Engineer: Which surface of the target does the binder cover?

Analyst: The target is Si:dkeyp-69e1.8, from teleost fish. An 87-residue minibinder lays its strands across a cluster of largely polar loops and its helices against a greasy helical stretch. All structures and binding changes here are computed, not measured.

Engineer: The target sequence is: AAELRLVALGRTGAGQSAAANTILGLQAFQPPQGTDAAAARDSQKHRGEAAGRKVVVITSPDWFSSGSVPDETKHLISSFVALSSPGPHAFLLCVPVGQPTDGEAKALDALERLFGPSAVSRHTIVLFTHTDELEEGEQLGEHLTTWRRDLLELVERCGDRYHTLESRDREAEEGRRAVEELLEKVEQAVRESGTEHFSCPLYQEAEARVRERQAEIVRQSRERSGGGEAPSDDQVCPADSRPEEDMDDEELERVREEAERSITDLNLDLGDIFPSLSVSPSSPAPSFLWGLWEKLTGWVKRLPKLVRREALLGALVGLFVGGPFGSMLGATVGSVATEVGRRKTQKNK

The starting binder is: MKEKIAKIKALSEALVYATRDLSAEEQKELVGQMLDIIVEEFPDILGARVRQAKNADQEDVLFVMLAYIEGGKKDSSTFSVLLNPDN

Folding the sequences together gives this model.
């Protein structure tokens, strides 16, 4: 196909909109017109041309890290699926390089559950963002291999596909080359899959419902103008439906997008997207920690008096003397410090 | 190694709690100092980094990255500590 469809996913703040703008050159070409902000937390769809290709980027709000209710998650997923029907050429998982991974593995689990394992393994590219958070002179590959095995695991699940578009002072030529390389990776992944784009039963359902809605919109338009209905569902035919009929590619796109946005209730199985965690018990502290004890307590004693030394020393004692190191010390330290303060106040009554 | 990381996380949480009246930058610096001491004491821990970041709920955290050797192979792990726990 001549048009590439990309779905950009990520947590809030992961840079999905910035990536879409960079891919499409929106400051240079066509800002979206009108009403996209009126949708509260809906996916956005942006069109443009990049590196000689027609490109559509769909951005999705964070649906996987917020712990949202199932109905809200269903709405958000239905929205980006309908907007990217009949199926994307790639999913772009936007991942900030300097922030904790928080839900990205769950997002990939959900994509596998909803769309099948090939959605992740063959059709997802990890798009690293906020690369200014790397140390000066540090290459992305070095950062991943030295410090972020968790990010390498995401990349491995995605067939070792990753990319970055960002440079803080990147020249326009270098930026265009990065976009072209991304699109080449998308095209290569599609060629290796042997299909025109990713597809699965859920995307087939979405496309069917979008086409039904398109036909309904066209029929309603023709009925206002006295026109008949057309039973053809394999093309968009807005020019046949409107007497004002200088209907052009923009109007066709507008009818299609209206149909896509009307689909909010696809049949999703959201089952175990958020699995529970088990906690393993810990072993007692061995004697090799004695040198650490002396160094840490010495350091604590040199801290300024504004630091709550008593709580920190209590935490150290708990780690070395109290034995059961499997408990979460933050809550224990907080409870002890708060209780001591409260008891002192009550005794002075 | 899993146990060491859990202990390092617990110490980091305790330090953040004990220093909750300080600025986030001061807390980051103190966590960094503690991590430097720990790295010196464990030859299989190759290094540590700490930075201010945000978690998925857009809460401020200290994000800790540890590089280490386990079973003869280089590896890494991360954890986060909330900077502004529920007051």
């Amino acid at each position: 196909a001549a048009e590439l469809r990309l779905v950009a996913l990520g947590r809030t703040g992961a840079g999905q909109s910035a990536a879409a703008n960079t891919i499409l050159g929106l400051q240079a070409f066509q800002p979206p017109q009108g009403t996209d902000a009126a949708a509260a937390r809906d996916s956005q769809k942006h069109r443009g041309e990049a590196a000689g290709r027609k490109v559509v980027v769909i951005t999705s709000p964070d649906w996987f890290s917020s712990g949202s209710v199932p109905d809200e998650t269903k709405h958000l997923i239905s929205s980006f699926v309908a907007l990217s029907s009949p199926g994307p050429h790639a999913f772009l998982l936007c991942v900030p390089v300097g922030q904790p991974t928080d839900g990205e593995a769950k997002a990939l689990d959900a994509l596998e559950r909803l769309f099948g394992p090939s959605a992740v393994s063959r059709h997802t590219i990890v798009l690293f963002t906020h690369t200014d958070e790397l140390e000066e002179g540090e290459q992305l590959g070095e950062h991943l291999t030295t410090w972020r095995r968790d990010l390498l695991e995401l990349v491995e699940r995605c067939g070792d596909r990753y990319h970055t578009l960002e440079s803080r002072d990147r020249e326009a030529e270098e930026g265009r080359r990065a976009v072209e390389e991304l699109l080449e990776k998308v095209e290569q992944a599609v060629r290796e899959s042997g299909t025109e784009h990713f597809s699965c039963p859920l995307y087939q359902e979405a496309e069917a419902r979008v086409r039904e809605r398109q036909a309904e919109i066209v029929r309603q338009s023709r009925e206002r103008s006295g026109g008949g209905e057309a039973p053809s569902d394999d093309q968009v035919c807005p020019a046949d439906s409107r007497p004002e009929e200088d209907m052009d590619d923009e109007e066709l796109e507008r009818v299609r997008e209206e149909a896509e946005r009307s689909i909010t209730d696809l049949n999703l199985d959201l089952g175990d997207i958020f699995p529970s965690l088990s906690v393993s018990p810990s072993s007692p502290a061995p004697s090799f920690l004695w040198g650490l004890w002396e160094k840490l307590t010495g350091w604590v004693k040199r801290l300024p008096k504004l630091v709550r030394r008593e709580a920190l020393l209590g935490a150290l004692v708990g780690l070395f003397v109290g034995g059961p190191f499997g408990s979460m010390l933050g809550a224990t330290v907080g409870s002890v410090a708060t209780e001591v303060g409260r008891r002192k106040t009550q005794k002075n009554k | 190694m899993k146990e060491k990381i859990a202990k390092i996380k617990a110490l980091s949480e305790a330090l953040v709690y004990a220093t909750r009246d300080l600025s986030a930058e001061e807390q980051k610096e103190l966590v960094g100092q503690m991590l430097d001491i720990i790295v010196e004491e464990f030859p299989d821990i190759l290094g540590a980094r700490v930075r201010q970041a945000k978690n998925a709920d857009q809460e401020d955290v200290l994000f800790v990255m540890l590089a280490y050797i386990e079973g003869g192979k280089k590896d890494s792990s991360t954890f986060s500590v909330l900077l502004n726990p529920d007051n």

If we introduce Q58T+D75W in the first round, should we expect improvement?

Analyst: No, expect no meaningful change. Binder Q58 rests against target T12, which threonine only grazes, while tryptophan at 75 turns a marginal contact with target R149 into packing. The two may offset each other, or neither may matter much. The start remains the working design.

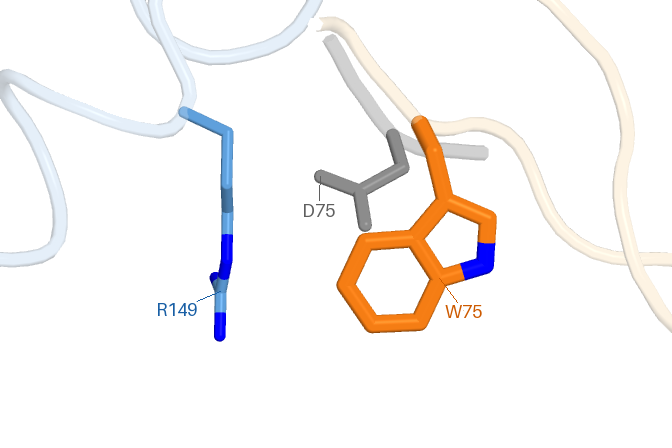
D75W beside target R149, with the old side chain gray, the new one orange and target residues blue. The close-ups each come from a single predicted structure, whose polar contacts are dashed; the discussion ignores those that don't recur across predictions.

Engineer: In which direction does R51Y+S76V push binding?

Analyst: Downward, in the prediction. Binder R51 hydrogen-bonds to the backbone of target G98, and binder S76 to that of target W147, R148 and R149. Valine has no hydroxyl for such bonds, a plausible cost, but the variant has no reliable placement to check. Neither mutation stays.

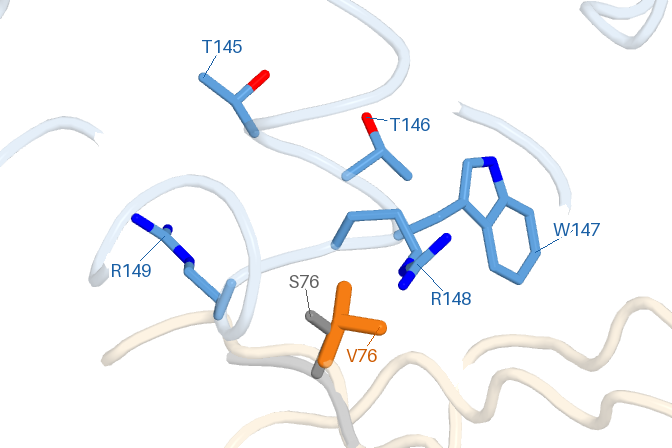
S76V overlaid on the earlier pose, with target T145 through R149.

Engineer: True or false: K9Y+Q58D changes binding very little.

Analyst: True, as modelled. Binder position 9 has no stable contact either way, and aspartate at 58 lets go of target T12. Elsewhere, binder A67 gains target T146, while binder A56 stops packing against target D102. The working design stands.

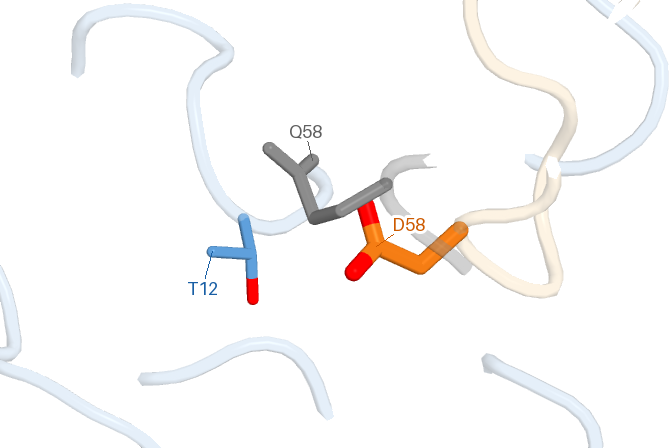
Q58D beside target T12.

Engineer: Is complex formation favoured or disfavoured by K7R+E41A+A56S?

Analyst: Strongly favoured, by prediction. Binder K7 only brushes the target, whereas arginine hydrogen-bonds to the backbone of target S283. Serine at 56 keeps alanine's backbone bond to target D102, adds one to target S65, and offers D102 its hydroxyl. Alanine at 41 gives up a salt bridge to target K295, as does binder E40. The new bonds may outweigh those losses, though no mutation can be credited alone. All three enter the working design.

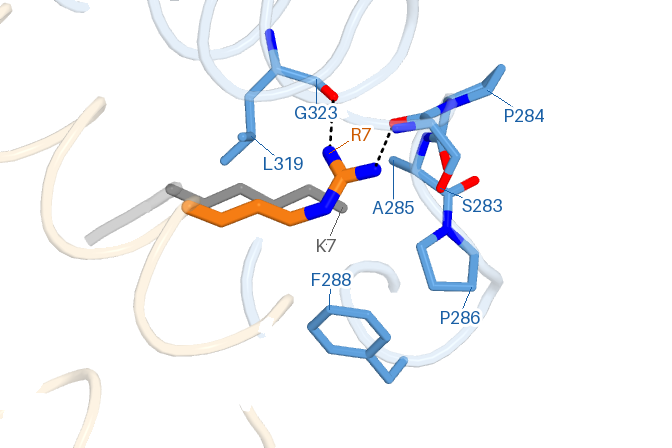
K7R with target residues including S283, F288 and L319.

Engineer: Does the R7K+L11I+G47A variant bind less well than this working design?

Analyst: Yes, it is predicted to bind far less well. The round removes the arginine bonded to target S283, reshapes the leucine against target L316, and adds a methyl near target W147. No trustworthy pose emerges, so the contacts cannot identify the cause. The set is dropped.

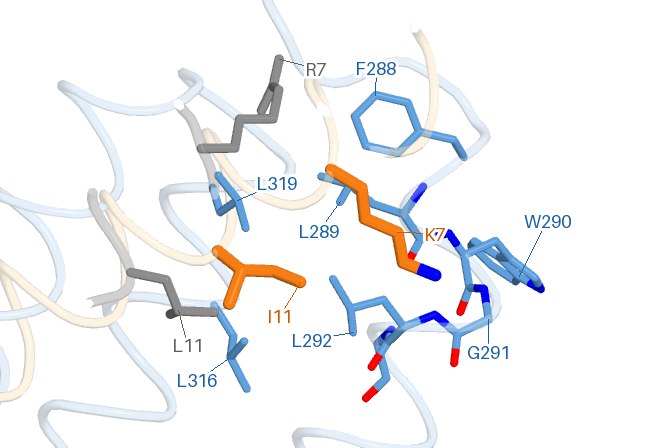
R7K+L11I overlaid on the earlier pose, with target F288 through W293, L316 and L319.

Engineer: Should we expect a gain from R20Y+F42I+F63I?

Analyst: No, expect a steep decline. Replacing binder R20 should relieve repulsion from target R308, but the round also removes two binder rings: F42 against target L292, and F63 across target G98, Q99, P100 and R148. Isoleucine may cover those surfaces poorly, though the variant's placement is uncertain. Nothing carries forward.

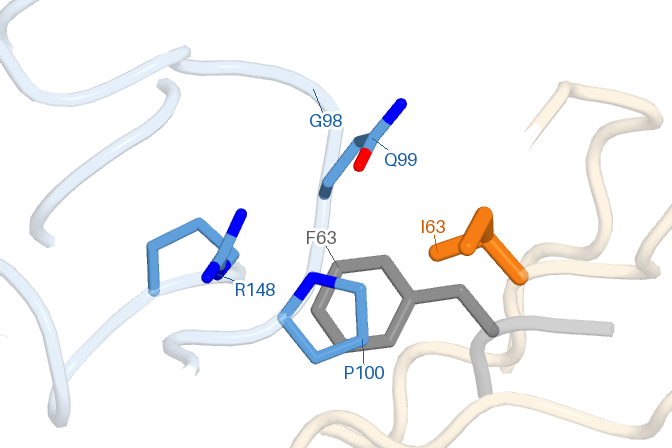
F63I with target G98, Q99, P100 and R148.

Engineer: Which way does A18G+G47W+D57L move binding?

Analyst: Sharply downward, as computed. Binder D57 hydrogen-bonds to target S66, which a leucine side chain cannot do. Glycine at 18 may loosen the first helix, and tryptophan at 47 may crowd target W147. With no dependable pose, these remain guesses, and the working design stays.

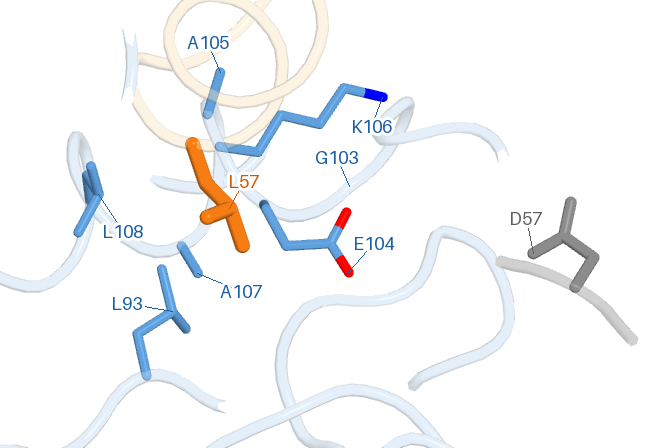
D57L overlaid on the earlier pose, with target L93 and G103 through L108.

Engineer: True or false: R49D+K54N+Q58L makes little difference.

Analyst: False; predicted binding deteriorates greatly. Binder R49 forms a salt bridge with target E138 and lies against E135 and W147, so aspartate would probably be repelled. Binder Q58 now hydrogen-bonds to target T12, while binder K54 bonds to target R11 and Q99 through its backbone, which asparagine could preserve. The variant cannot be placed reliably and is discarded.

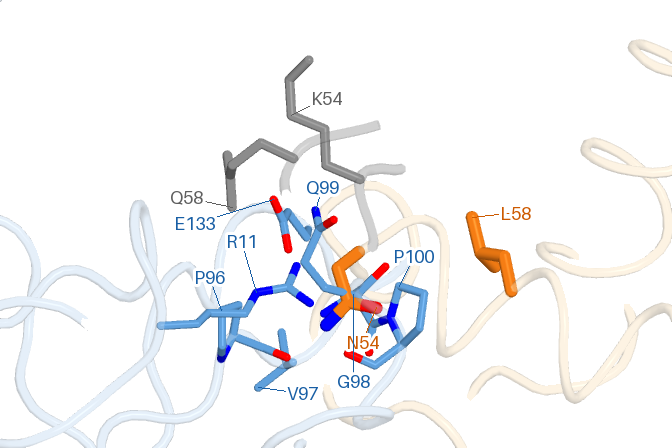
K54N+Q58L overlaid on the earlier pose, with target R11, P96 through P100 and E133.

Engineer: Does R51W+F63D favour or disfavour the complex?

Analyst: It heavily disfavours it in the prediction. Binder R51 now pairs with target E133, and tryptophan lacks the charge for that. Aspartate at 63 puts a small acid where a broad ring covers target G98 through P100. Either could explain why no convincing pose appears, and neither is kept.

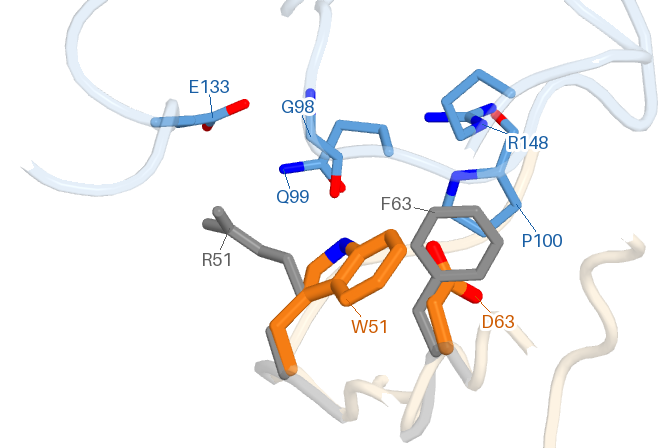
R51W+F63D overlaid on the earlier pose, with target G98 through P100, E133 and R148.

Engineer: Does A14I+D21M bind less well than the working design?

Analyst: No, it is predicted to bind better. Binder A14 only skims target L312 and A315, whereas the larger isoleucine sits against target W293 in a shifted pose. Methionine at 21 loses aspartate's salt bridge to target R308 and finds no steady partner. Binder R7 and F42 now lie against target F320. Better hydrophobic packing is a reasonable inference, but the mutations are not separated. Both join the working design.

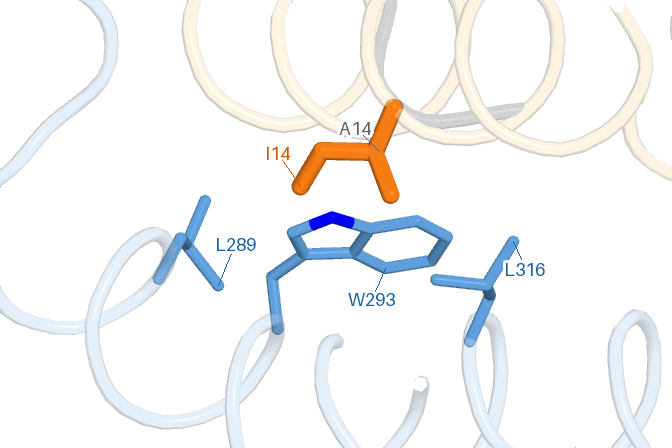
A14I with target L289, W293 and L316, the old binder overlaid on the new pose.

Engineer: If we introduce R49M+S56H+S76E, should the binder improve?

Analyst: No, expect a large drop. Methionine cannot keep the salt bridge to target E138. The binder's two serines hydrogen-bond to target D102 and the W147 to R149 backbone, where bulkier replacements may not fit. The new arrangement is unresolved, and the round is set aside.

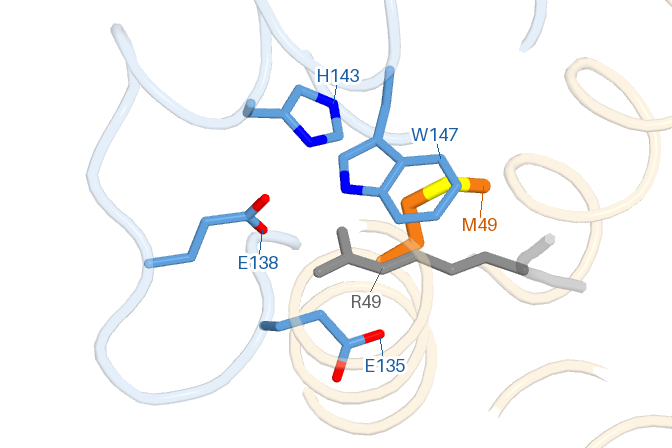
R49M overlaid on the earlier pose, with target E135, E138, H143 and W147.

Engineer: Where does R7M+A67V push binding?

Analyst: Far downward, as modelled. The pose shifts, and binder position 7 leaves target F320 for F288, L289, L292 and F325. Valine at 67 keeps target W147 and adds T146. However, binder I14 loses target W293, and binder S76 loses its bond to target R148. The added greasy contacts may come at the expense of a better overall fit. The working design is unchanged.

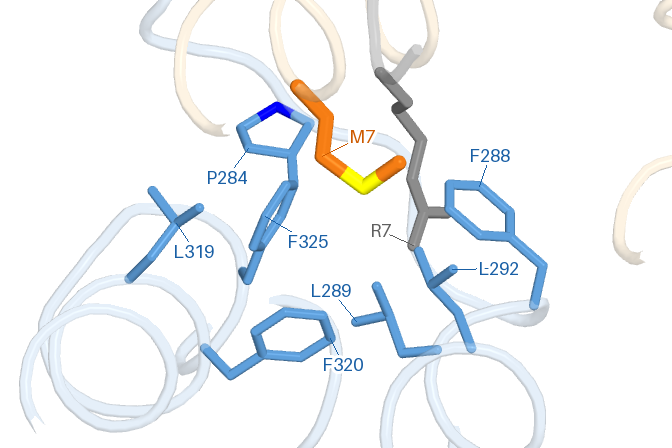
R7M with target residues including F288, L289, L292, F320 and F325.

Engineer: True or false: L30I+I37F leaves binding much as it is.

Analyst: True, by prediction. Binder position 30 loses only a glancing contact with target L313, and phenylalanine at 37 meets target V317 just as isoleucine does. That spot seems to accept either hydrophobic shape. Neither mutation is adopted.

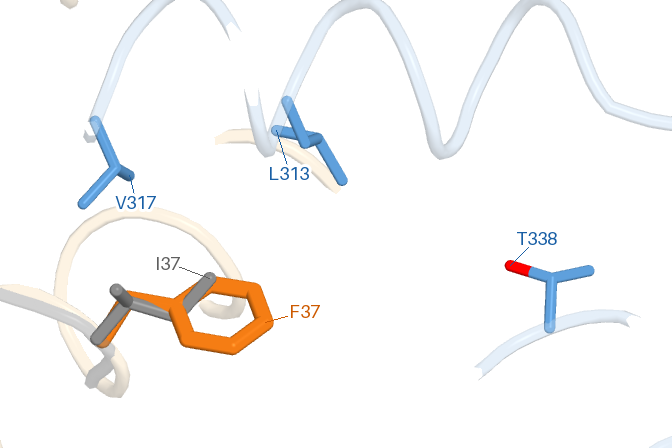
I37F with target L313, V317 and T338.

Engineer: Is the complex favoured or disfavoured by R7I+F42L+S76Q?

Analyst: Strongly disfavoured, as computed. Binder R7 and F42 both lean on target F320, which smaller side chains may reach less well. Glutamine at 76 can hydrogen-bond, but may be too long for serine's place beside the target backbone. No credible pose distinguishes these causes, and all three are left behind.

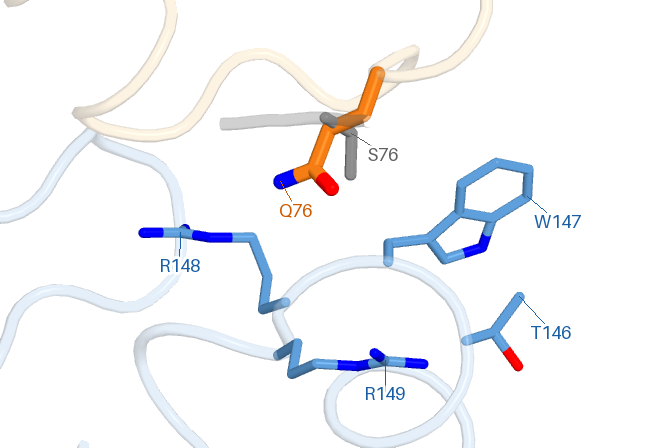
S76Q with target T146 through R149.

Engineer: Does F63V+A67M bind less well than the working design?

Analyst: Yes, predicted binding is far weaker. Binder F63 spans target G98, Q99, P100 and R148, while valine reaches only P100. Methionine at 67 meets target W147, as alanine does. The pose shifts, and binder S56 loses its backbone bond to target D102. Losing the ring probably hurts, though extra bulk at 67 may too. Neither is retained.

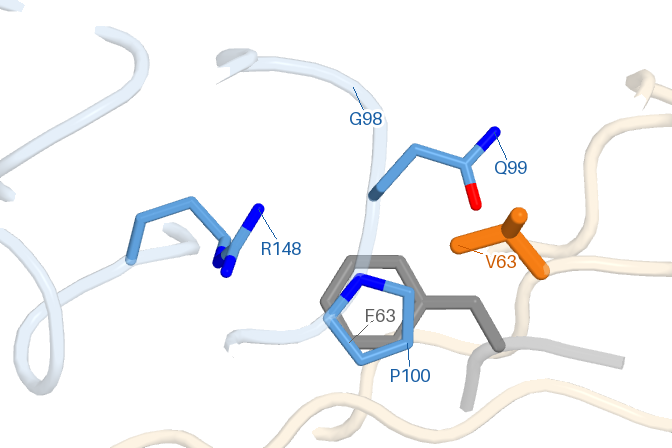
F63V with target G98, Q99, P100 and R148.

Engineer: Which design comes out best overall?

Analyst: The one carrying K7R+A14I+D21M+E41A+A56S, predicted to bind far better than the start, with a confidently modelled interface. Its sequence is: MKEKIARIKALSEILVYATRMLSAEEQKELVGQMLDIIVEAFPDILGARVRQAKNSDQEDVLFVMLAYIEGGKKDSSTFSVLLNPDN

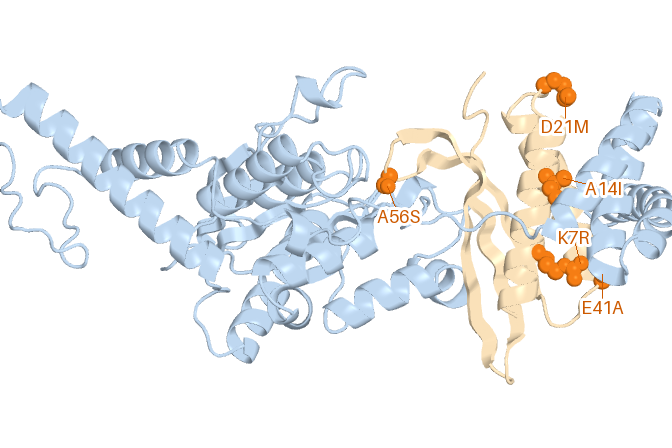
The final complex, with the target pale blue, the binder pale orange and side chains that differ from the start as orange spheres.

Engineer: What does this target want from a binder?

Analyst: At the target's loops, the predictions favour arginines at binder positions 49 and 51, facing target E138 and E133, and a broad aromatic ring at 63 over target G98 through P100. They favour small hydrogen-bonding serines at 56 and 76, beside target D102 and the W147 to R149 backbone, supported by binder D57 at target S66.

At the target's helices, they favour hydrophobic packing: binder I14 on target W293, binder L11 and L15 on target L316, isoleucine or phenylalanine at 37 on target V317, and binder F42 and the long R7 side chain on target F320. Salt bridges to target K295 and R308 appear dispensable.

They disfavour combinations that remove those arginines, shrink binder F63, or enlarge binder G47, A67 or S76. Every round changes several residues, so each preference for a single position remains an inference.